Q: What chemical problem does this site on the Roadblock/LAMTOR2 domain-containing protein from Bryopsida pose for a 69-residue minibinder?

The target sequence is: MGDVEKALRRILNQKDIIGLLLIDQDGNILRNTIPVEHAEKYTTEIPALIIMVRSAVREIECKEDLTMMRIRSRKHEMMIVVDEKFTLMVLQEYPGFWIEPPPLPPTPQRDSDDDYDNDDE

The starting binder is: MSKKEKIKEIKEDIKEIVKEAKGSKNSDEVELLMIIFRLLIMLVMFLLEDEEDLKEFFEFVREEMKELQ

A model of the two together, with the target as the first chain:
């Protein structure tokens, strides 16, 4: 496993790479260079996204399977390579850097979990 | 760093990963190295816009794949 660690460090040495996250099929983090707060969000959201995308790929063509995907957001690009046992996510940025999305303020009017009387007809 | 310098550096990284995968007897290690290999290919493909450069890069990848048998 020392060779894998060296290979991951080679990725991190690229100037545009801001971090990586390596997860096994059970969601355990094998390697993380992302701040813990953000990594927890990625470990929750990315496996769920992969399941949805893999399902879509298979619904379109039943003999196909998802192998990789590339996602571009406002400030960075996410590269995700998937396999049976492992998922590797790498974050890449353009000039001007941050990876923490600002928290959105709560929307009390849309919190339907607290719905009570709604009789305005 | 120019796109050519970055691509040259990534190609050297690809060669090292192929060499490490050839020498590994651990199937999980080989699988992880091949995942990293695929990620590096994606990085180069994103940098290359010219069809001729892409063909040349894929020939390089094909030669490296032969060394994996």
């Amino acid at each position: 496993m020392g060779d894998v660690e060296k290979a991951l460090r080679r990725i991190l040495n690229q100037k545009d790479i801001i971090g990586l996250l390596l997860i096994d099929q059970d969601g355990n983090i094998l390697r993380n260079t992302i701040p813990v707060e953000h990594a927890e969000k990625y470990t929750t959201e990315i496996p769920a996204l992969i399941i949805m995308v893999r399902s879509a790929v298979r619904e379109i063509e039943c003999k196909e399977d998802l192998t990789m995907m590339r996602i571009r957001s406002r400030k960075h690009e996410m590269m995700i390579v998937v396999d049976e046992k492992f998922t590797l996510m790498v974050l890449q940025e353009y000039p001007g850097f941050w990876i923490e999305p600002p928290p959105l303020p709560p929307t009390p009017q849309r919190d339907s979990d607290d719905d009570y009387d709604n009789d305005d007809e | 760093m120019s796109k050519k310098e970055k691509i040259k550096e990534i190609k050297e990284d690809i060669k090292e990963i192929v060499k490490e995968a050839k020498g590994s007897k651990n199937s999980d290690e080989v699988e992880l190295l091949m995942i990293i290999f695929r990620l590096l290919i994606m990085l180069v493909m994103f940098l290359l816009e010219d069809e001729e450069d892409l063909k040349e890069f894929f020939e390089f990848v094909r030669e490296e794949m032969k060394e994996l048998q």

A: The binder has to cover a hydrophobic patch, formed by a helix and neighbouring strands, while accommodating the acidic and basic residues around it. All structures and binding outcomes here are computed predictions, with nothing measured experimentally.

Q: Each step is compared with the working design, initially the starting binder. Ile35, on the binder's second helix, rests against target Val81, Asp83, Phe86 and Leu88. Does Ile35Lys hurt binding?

A: Yes, predicted binding suffers greatly, and the variant cannot be placed reliably on the target. Burying a charge among mostly nonpolar residues is probably too costly, even with Asp83 nearby. Ile35 stays.

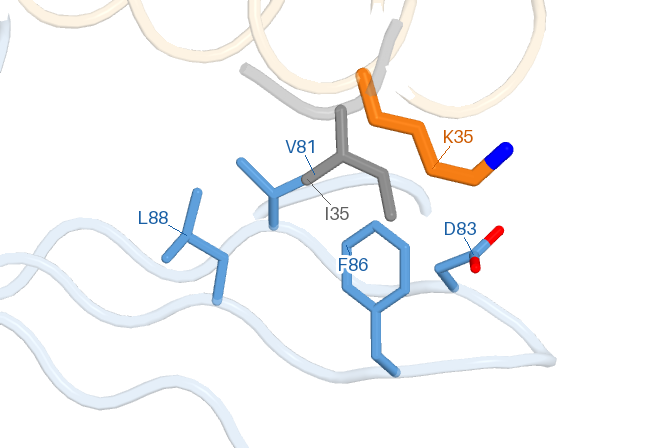
Ile35Lys is shown beside target Val81, Asp83, Phe86 and Leu88, with the old side chain gray, the new one orange and target residues blue. Each close-up shows one of several predicted models, with close polar atoms joined by dashes; the text follows the consensus of the predictions, so the two can differ.

Q: On the binder's first helix, Ile17 touches target Ala7. Does Ile17Leu help or hurt?

A: Neither, by prediction. Leucine only grazes target Ala7 and Arg10, which suggests that the exact fit here matters little. The mutation is not kept.

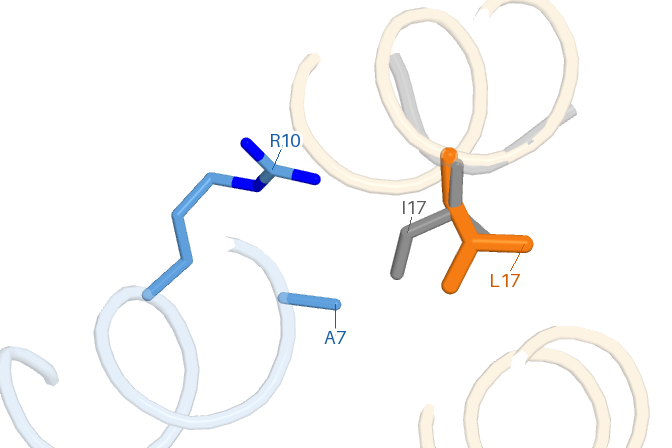
Ile17Leu is shown with target Ala7 and Arg10.

Q: Return to binder Ile35, against target Val81, Asp83, Phe86 and Leu88. Does Ile35Phe give better affinity than the working design has?

A: No, predicted affinity is far poorer, and no dependable bound arrangement emerges. Since lysine and phenylalanine both fail, the pocket seems to need a side chain that is compact as well as nonpolar. Isoleucine remains.

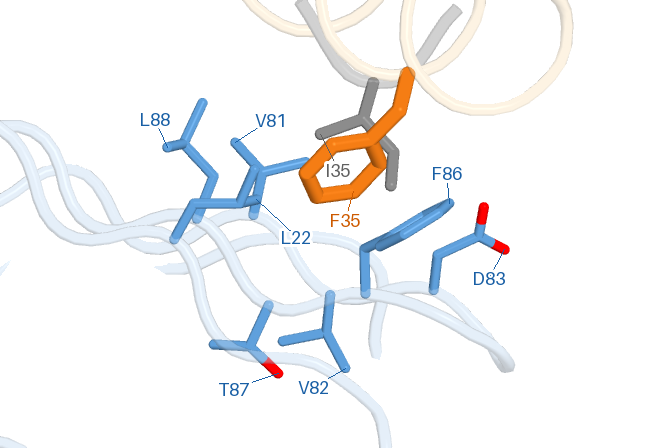
Ile35Phe is shown among target residues including Leu22, Val81, Asp83, Phe86 and Leu88.

Q: Leu33, on the binder's second helix, meets target Asp3 and Val4. Would you call Leu33Phe better, worse or a tie?

A: Worse in the predictions, so it is dropped. The ring keeps those neighbours and also reaches target Ala7. The contacts do not explain the loss, though the extra bulk may sit awkwardly against the target helix.

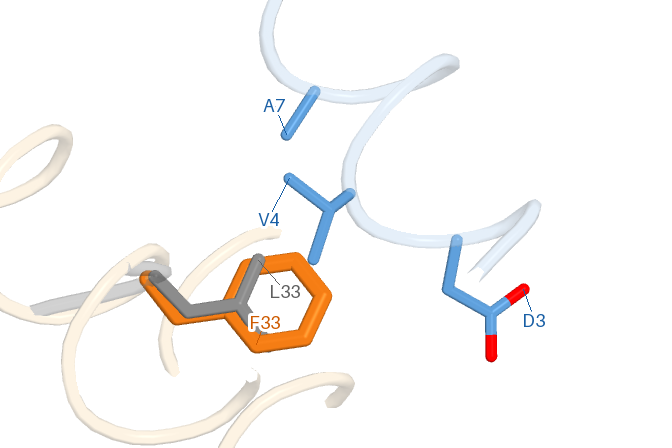
Leu33Phe is shown with target Asp3, Val4 and Ala7.

Q: Binder Ile36 lies against Ala7, Leu8 and Ile11 of that target helix. Does Ile36Leu gain or lose affinity, and why?

A: Neither; modelled affinity is conserved. Leucine touches the same residues, as might be expected of an equally sized hydrocarbon. Elsewhere, binder Arg38 gains a salt bridge to target Asp83, and binder Leu39 and Leu40 meet target Met79 and Ile11 respectively, while binder Glu20 loses its salt bridge to target Lys6. These shifts bring no net benefit, and Ile36 stays.

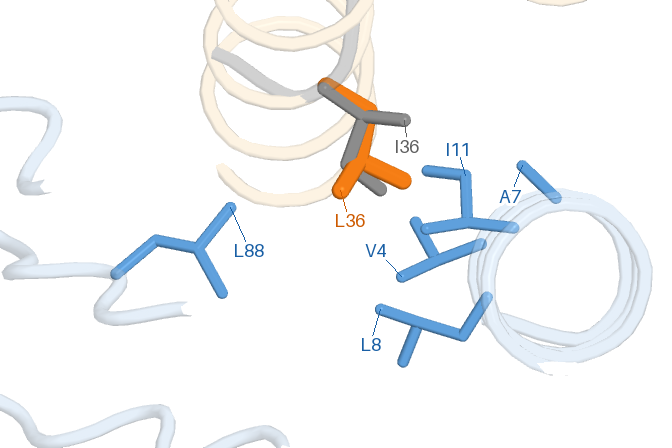
Ile36Leu is shown with target Val4, Ala7, Leu8, Ile11 and Leu88.

Q: Asp28, early in the binder's second helix, forms a salt bridge with Lys85 in a target loop and touches the adjacent Phe86. Does Asp28His hurt binding?

A: Yes, it hurts predicted binding. Histidine only brushes those residues. Losing the charge pair is the likely cost, and a new salt bridge from binder Arg38 to target Asp83 apparently cannot repay it. Asp28 is retained.

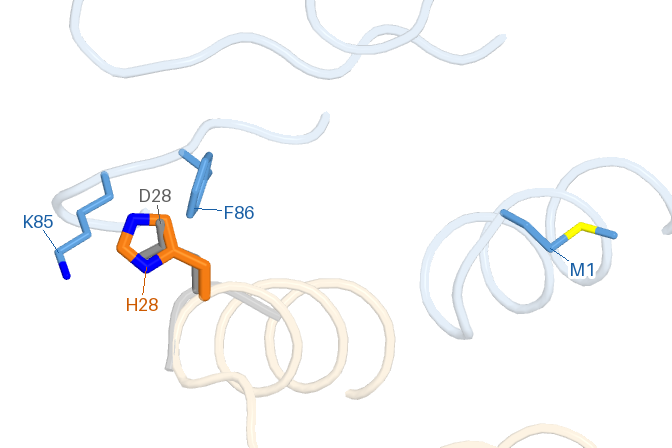
Asp28His is shown with target Met1, Lys85 and Phe86.

Q: Binder Leu32 nestles among target Val4, Leu22 and Phe86. Does Leu32Asp help or hurt?

A: It hurts computed binding severely, leaving no trustworthy placement of the binder. A carboxylate there would presumably give up its water without finding a polar partner, and leucine's hydrophobic packing would go too. Leu32 stays.

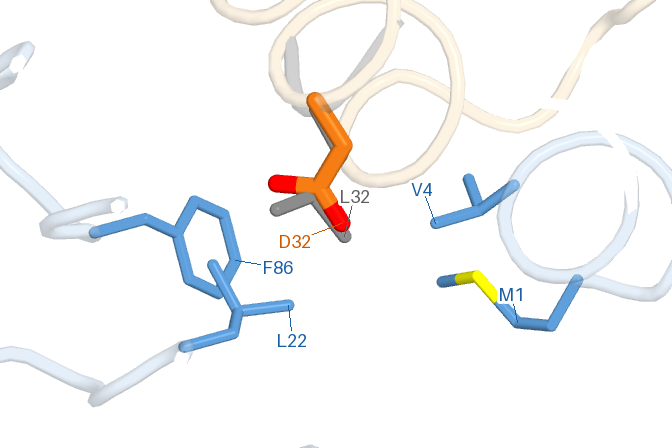
Leu32Asp is laid onto the earlier design's pose, beside target Met1, Val4, Leu22 and Phe86.

Q: Binder Leu39 spans Ile11 on the target helix and Val81, Leu88 and Val90 on the strands. Does Leu39Phe improve on the working design's affinity?

A: No, predicted affinity is about equal. Phenylalanine keeps those contacts and adds target Met79. This part of the patch seems to have room for a ring without rewarding it, so leucine remains.

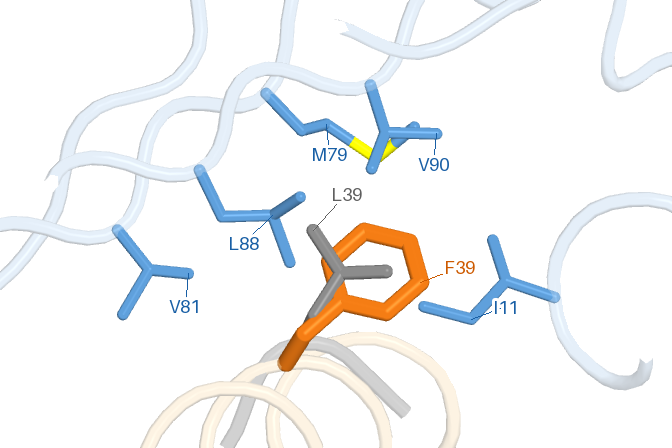
Leu39Phe is shown with target Ile11, Met79, Val81, Leu88 and Val90.

Q: Binder Arg38 hydrogen-bonds to the backbone of target Thr67 and Val82 and leans on Val81. Is Arg38Asn better, worse or a tie?

A: A predicted tie. The shorter asparagine gives up those interactions and lies against target Met68. Arginine's hydrogen bonds may be worth little overall, since water can also satisfy exposed backbone groups. Arg38 stays.

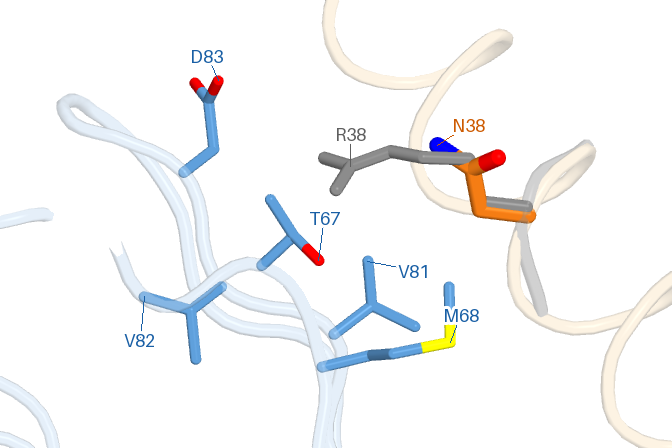
Arg38Asn is shown with target Thr67, Met68, Val81, Val82 and Asp83.

Q: Binder Glu31 touches target Asp83, Lys85 and Phe86, with its negative charge near that of Asp83. Does Glu31Arg gain or lose affinity, and why?

A: It gains predicted affinity. Arginine keeps the same neighbours and forms a salt bridge with Asp83, so the gain probably comes from turning repulsion into attraction. Glu31Arg enters the working design.

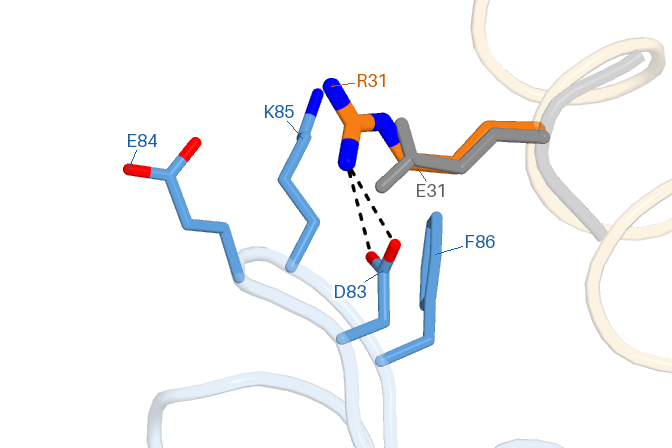
Glu31Arg is shown with target Asp83, Glu84, Lys85 and Phe86.

Q: In this working design, binder Leu39 touches target Ile11, Met79, Val81, Leu88 and Val90. Does Leu39Asn hurt binding?

A: Yes, modelled binding weakens, and the mutation is dropped. Asparagine still reaches Ile11, Leu88 and Val90 but loses Met79 and Val81. Binder Asp13 gains a hydrogen bond to target Gln14, binder Glu16 leaves target Arg10, and binder Arg38 trades its bond to target Thr67 for a salt bridge with Asp83. Given that phenylalanine is tolerated, the likely trouble is a small polar group on a nonpolar surface.

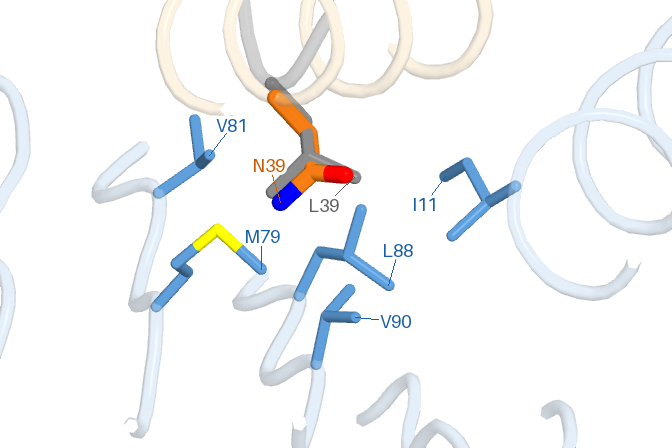
Leu39Asn is shown with target Ile11, Met79, Val81, Leu88 and Val90.

Q: Next along the binder helix, Leu40 only skims target Ile11. Does Leu40Asn help or hurt?

A: It helps predicted binding. Asparagine makes faint contact with target Ile11 and Gln14, while binder Leu32 gains target Met1 and binder Ile17 loses target Ala7. A polar residue may suit this edge of the interface, but the contacts offer no clear explanation. The working design now carries Glu31Arg+Leu40Asn.

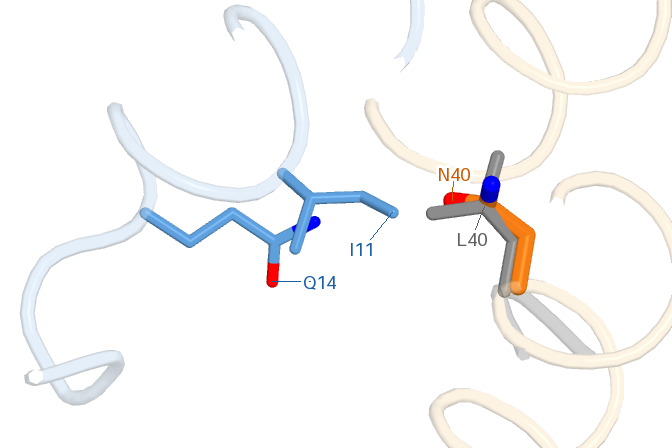
Leu40Asn is shown with target Ile11 and Gln14.

Q: Binder Leu39 now sits against target Ile11, Val81, Leu88 and Val90. Does Leu39Met give better affinity than the working design has?

A: No, computed affinity is about the same. Methionine covers those residues plus target Met79, supporting the idea that several sizeable hydrophobic side chains can serve here. Leucine is kept.

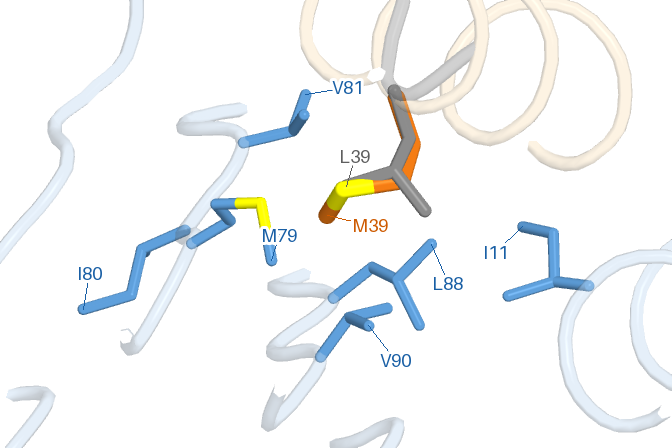
Leu39Met is shown with target Ile11, Met79, Ile80, Val81, Leu88 and Val90.

Q: Glu16, on the binder's first helix, lies alongside target Arg10. How would you label Glu16Leu: better, worse or tie?

A: A tie in the predictions. Leucine also lies along Arg10, so this contact does not appear to depend on a negative charge. Glu16 remains.

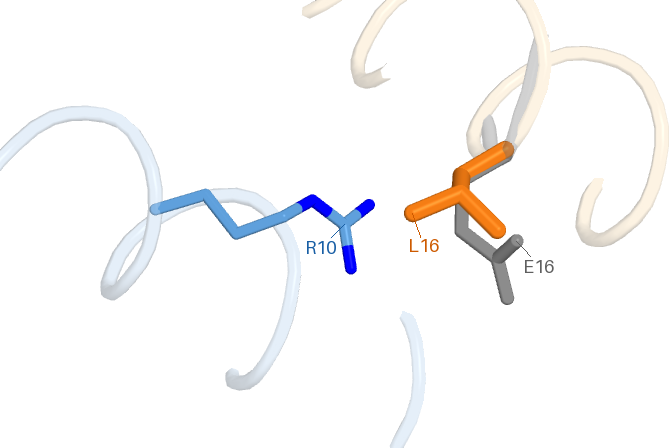
Glu16Leu is shown with target Arg10.

Q: Glu29, on the binder's second helix, hydrogen-bonds to the backbone of target Met1, touches Met1 and Val4, and sits near the like-charged Asp3. Does Glu29Tyr gain or lose affinity, and why?

A: It loses a great deal of predicted affinity. Tyrosine still touches Met1 and Val4 and hydrogen-bonds to Asp3, but the backbone bond is gone. Binder Leu32 also loses target Met1, while binder Ile17 regains target Ala7. Holding the start of the target chain may matter more than relieving the repulsion, so Glu29 stays.

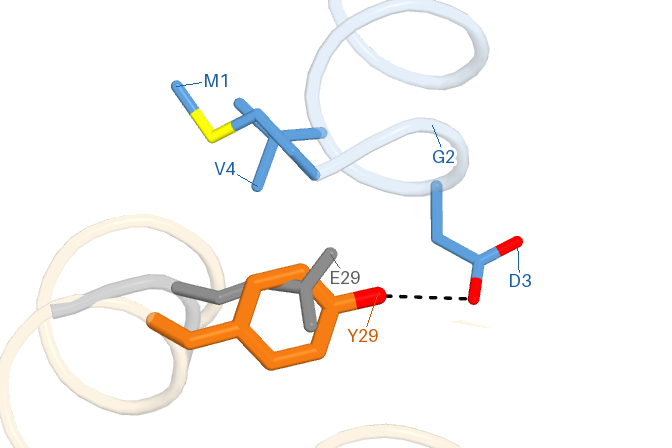
Glu29Tyr is shown with target Met1, Gly2, Asp3 and Val4.

Q: Phe46, far along the binder's second helix, rests on target Arg70 and Arg72. Does Phe46Gly hurt binding?

A: No, it helps predicted binding and is carried forward. Glycine has only glancing contact with Arg70. Removing the ring might let the helix settle more comfortably, but the contacts do not account for the gain, and glycine usually destabilizes helices.

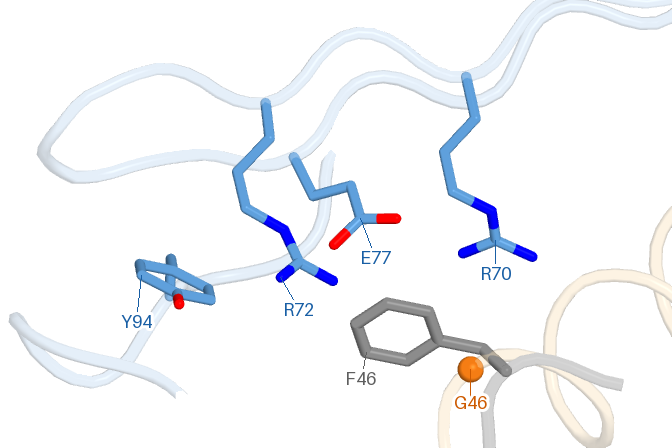
Phe46Gly is shown with target Arg70, Arg72, Glu77 and Tyr94.

Q: Which design is best overall?

A: The one carrying Glu31Arg+Leu40Asn+Phe46Gly, which is predicted to bind far better than the starting binder, with a confidently modelled interface.

Its sequence is: MSKKEKIKEIKEDIKEIVKEAKGSKNSDEVRLLMIIFRLNIMLVMGLLEDEEDLKEFFEFVREEMKELQ

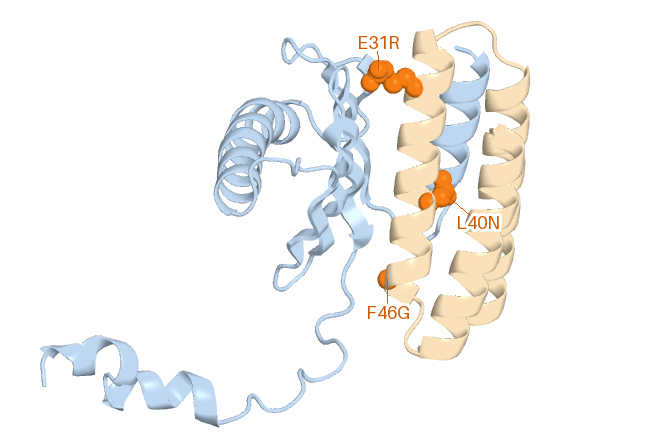
The whole final complex is shown with the target pale blue, the binder pale orange and the changes Glu31Arg+Leu40Asn+Phe46Gly as orange spheres.

Q: What does this target want from a binder?

A: The predictions favor a helix whose hydrophobic face is built on binder positions 32, 33, 35, 36 and 39. They favor leucine at 32 and 33 and compact isoleucine at 35, while 36 accepts isoleucine or leucine, and 39 accepts leucine, methionine or phenylalanine. Binder Met42 and Leu43 extend that face toward target Met79, though no mutation tests them.

Around the rim, they favor aspartate at 28 facing target Lys85, arginine at 31 facing target Asp83, and glutamate at 29 bonding to the backbone of target Met1. Asparagine at 40 and glycine at 46 fare better than the larger hydrophobic residues they replace, for uncertain reasons. Positions 16, 17 and 38 each tolerate the one alternative tried.

The changes to avoid, by these predictions, are charge at 32 or 35, a small polar residue at 39, a bulky ring at 33 or 35, and exchanging the acids at 28 or 29 for aromatic side chains.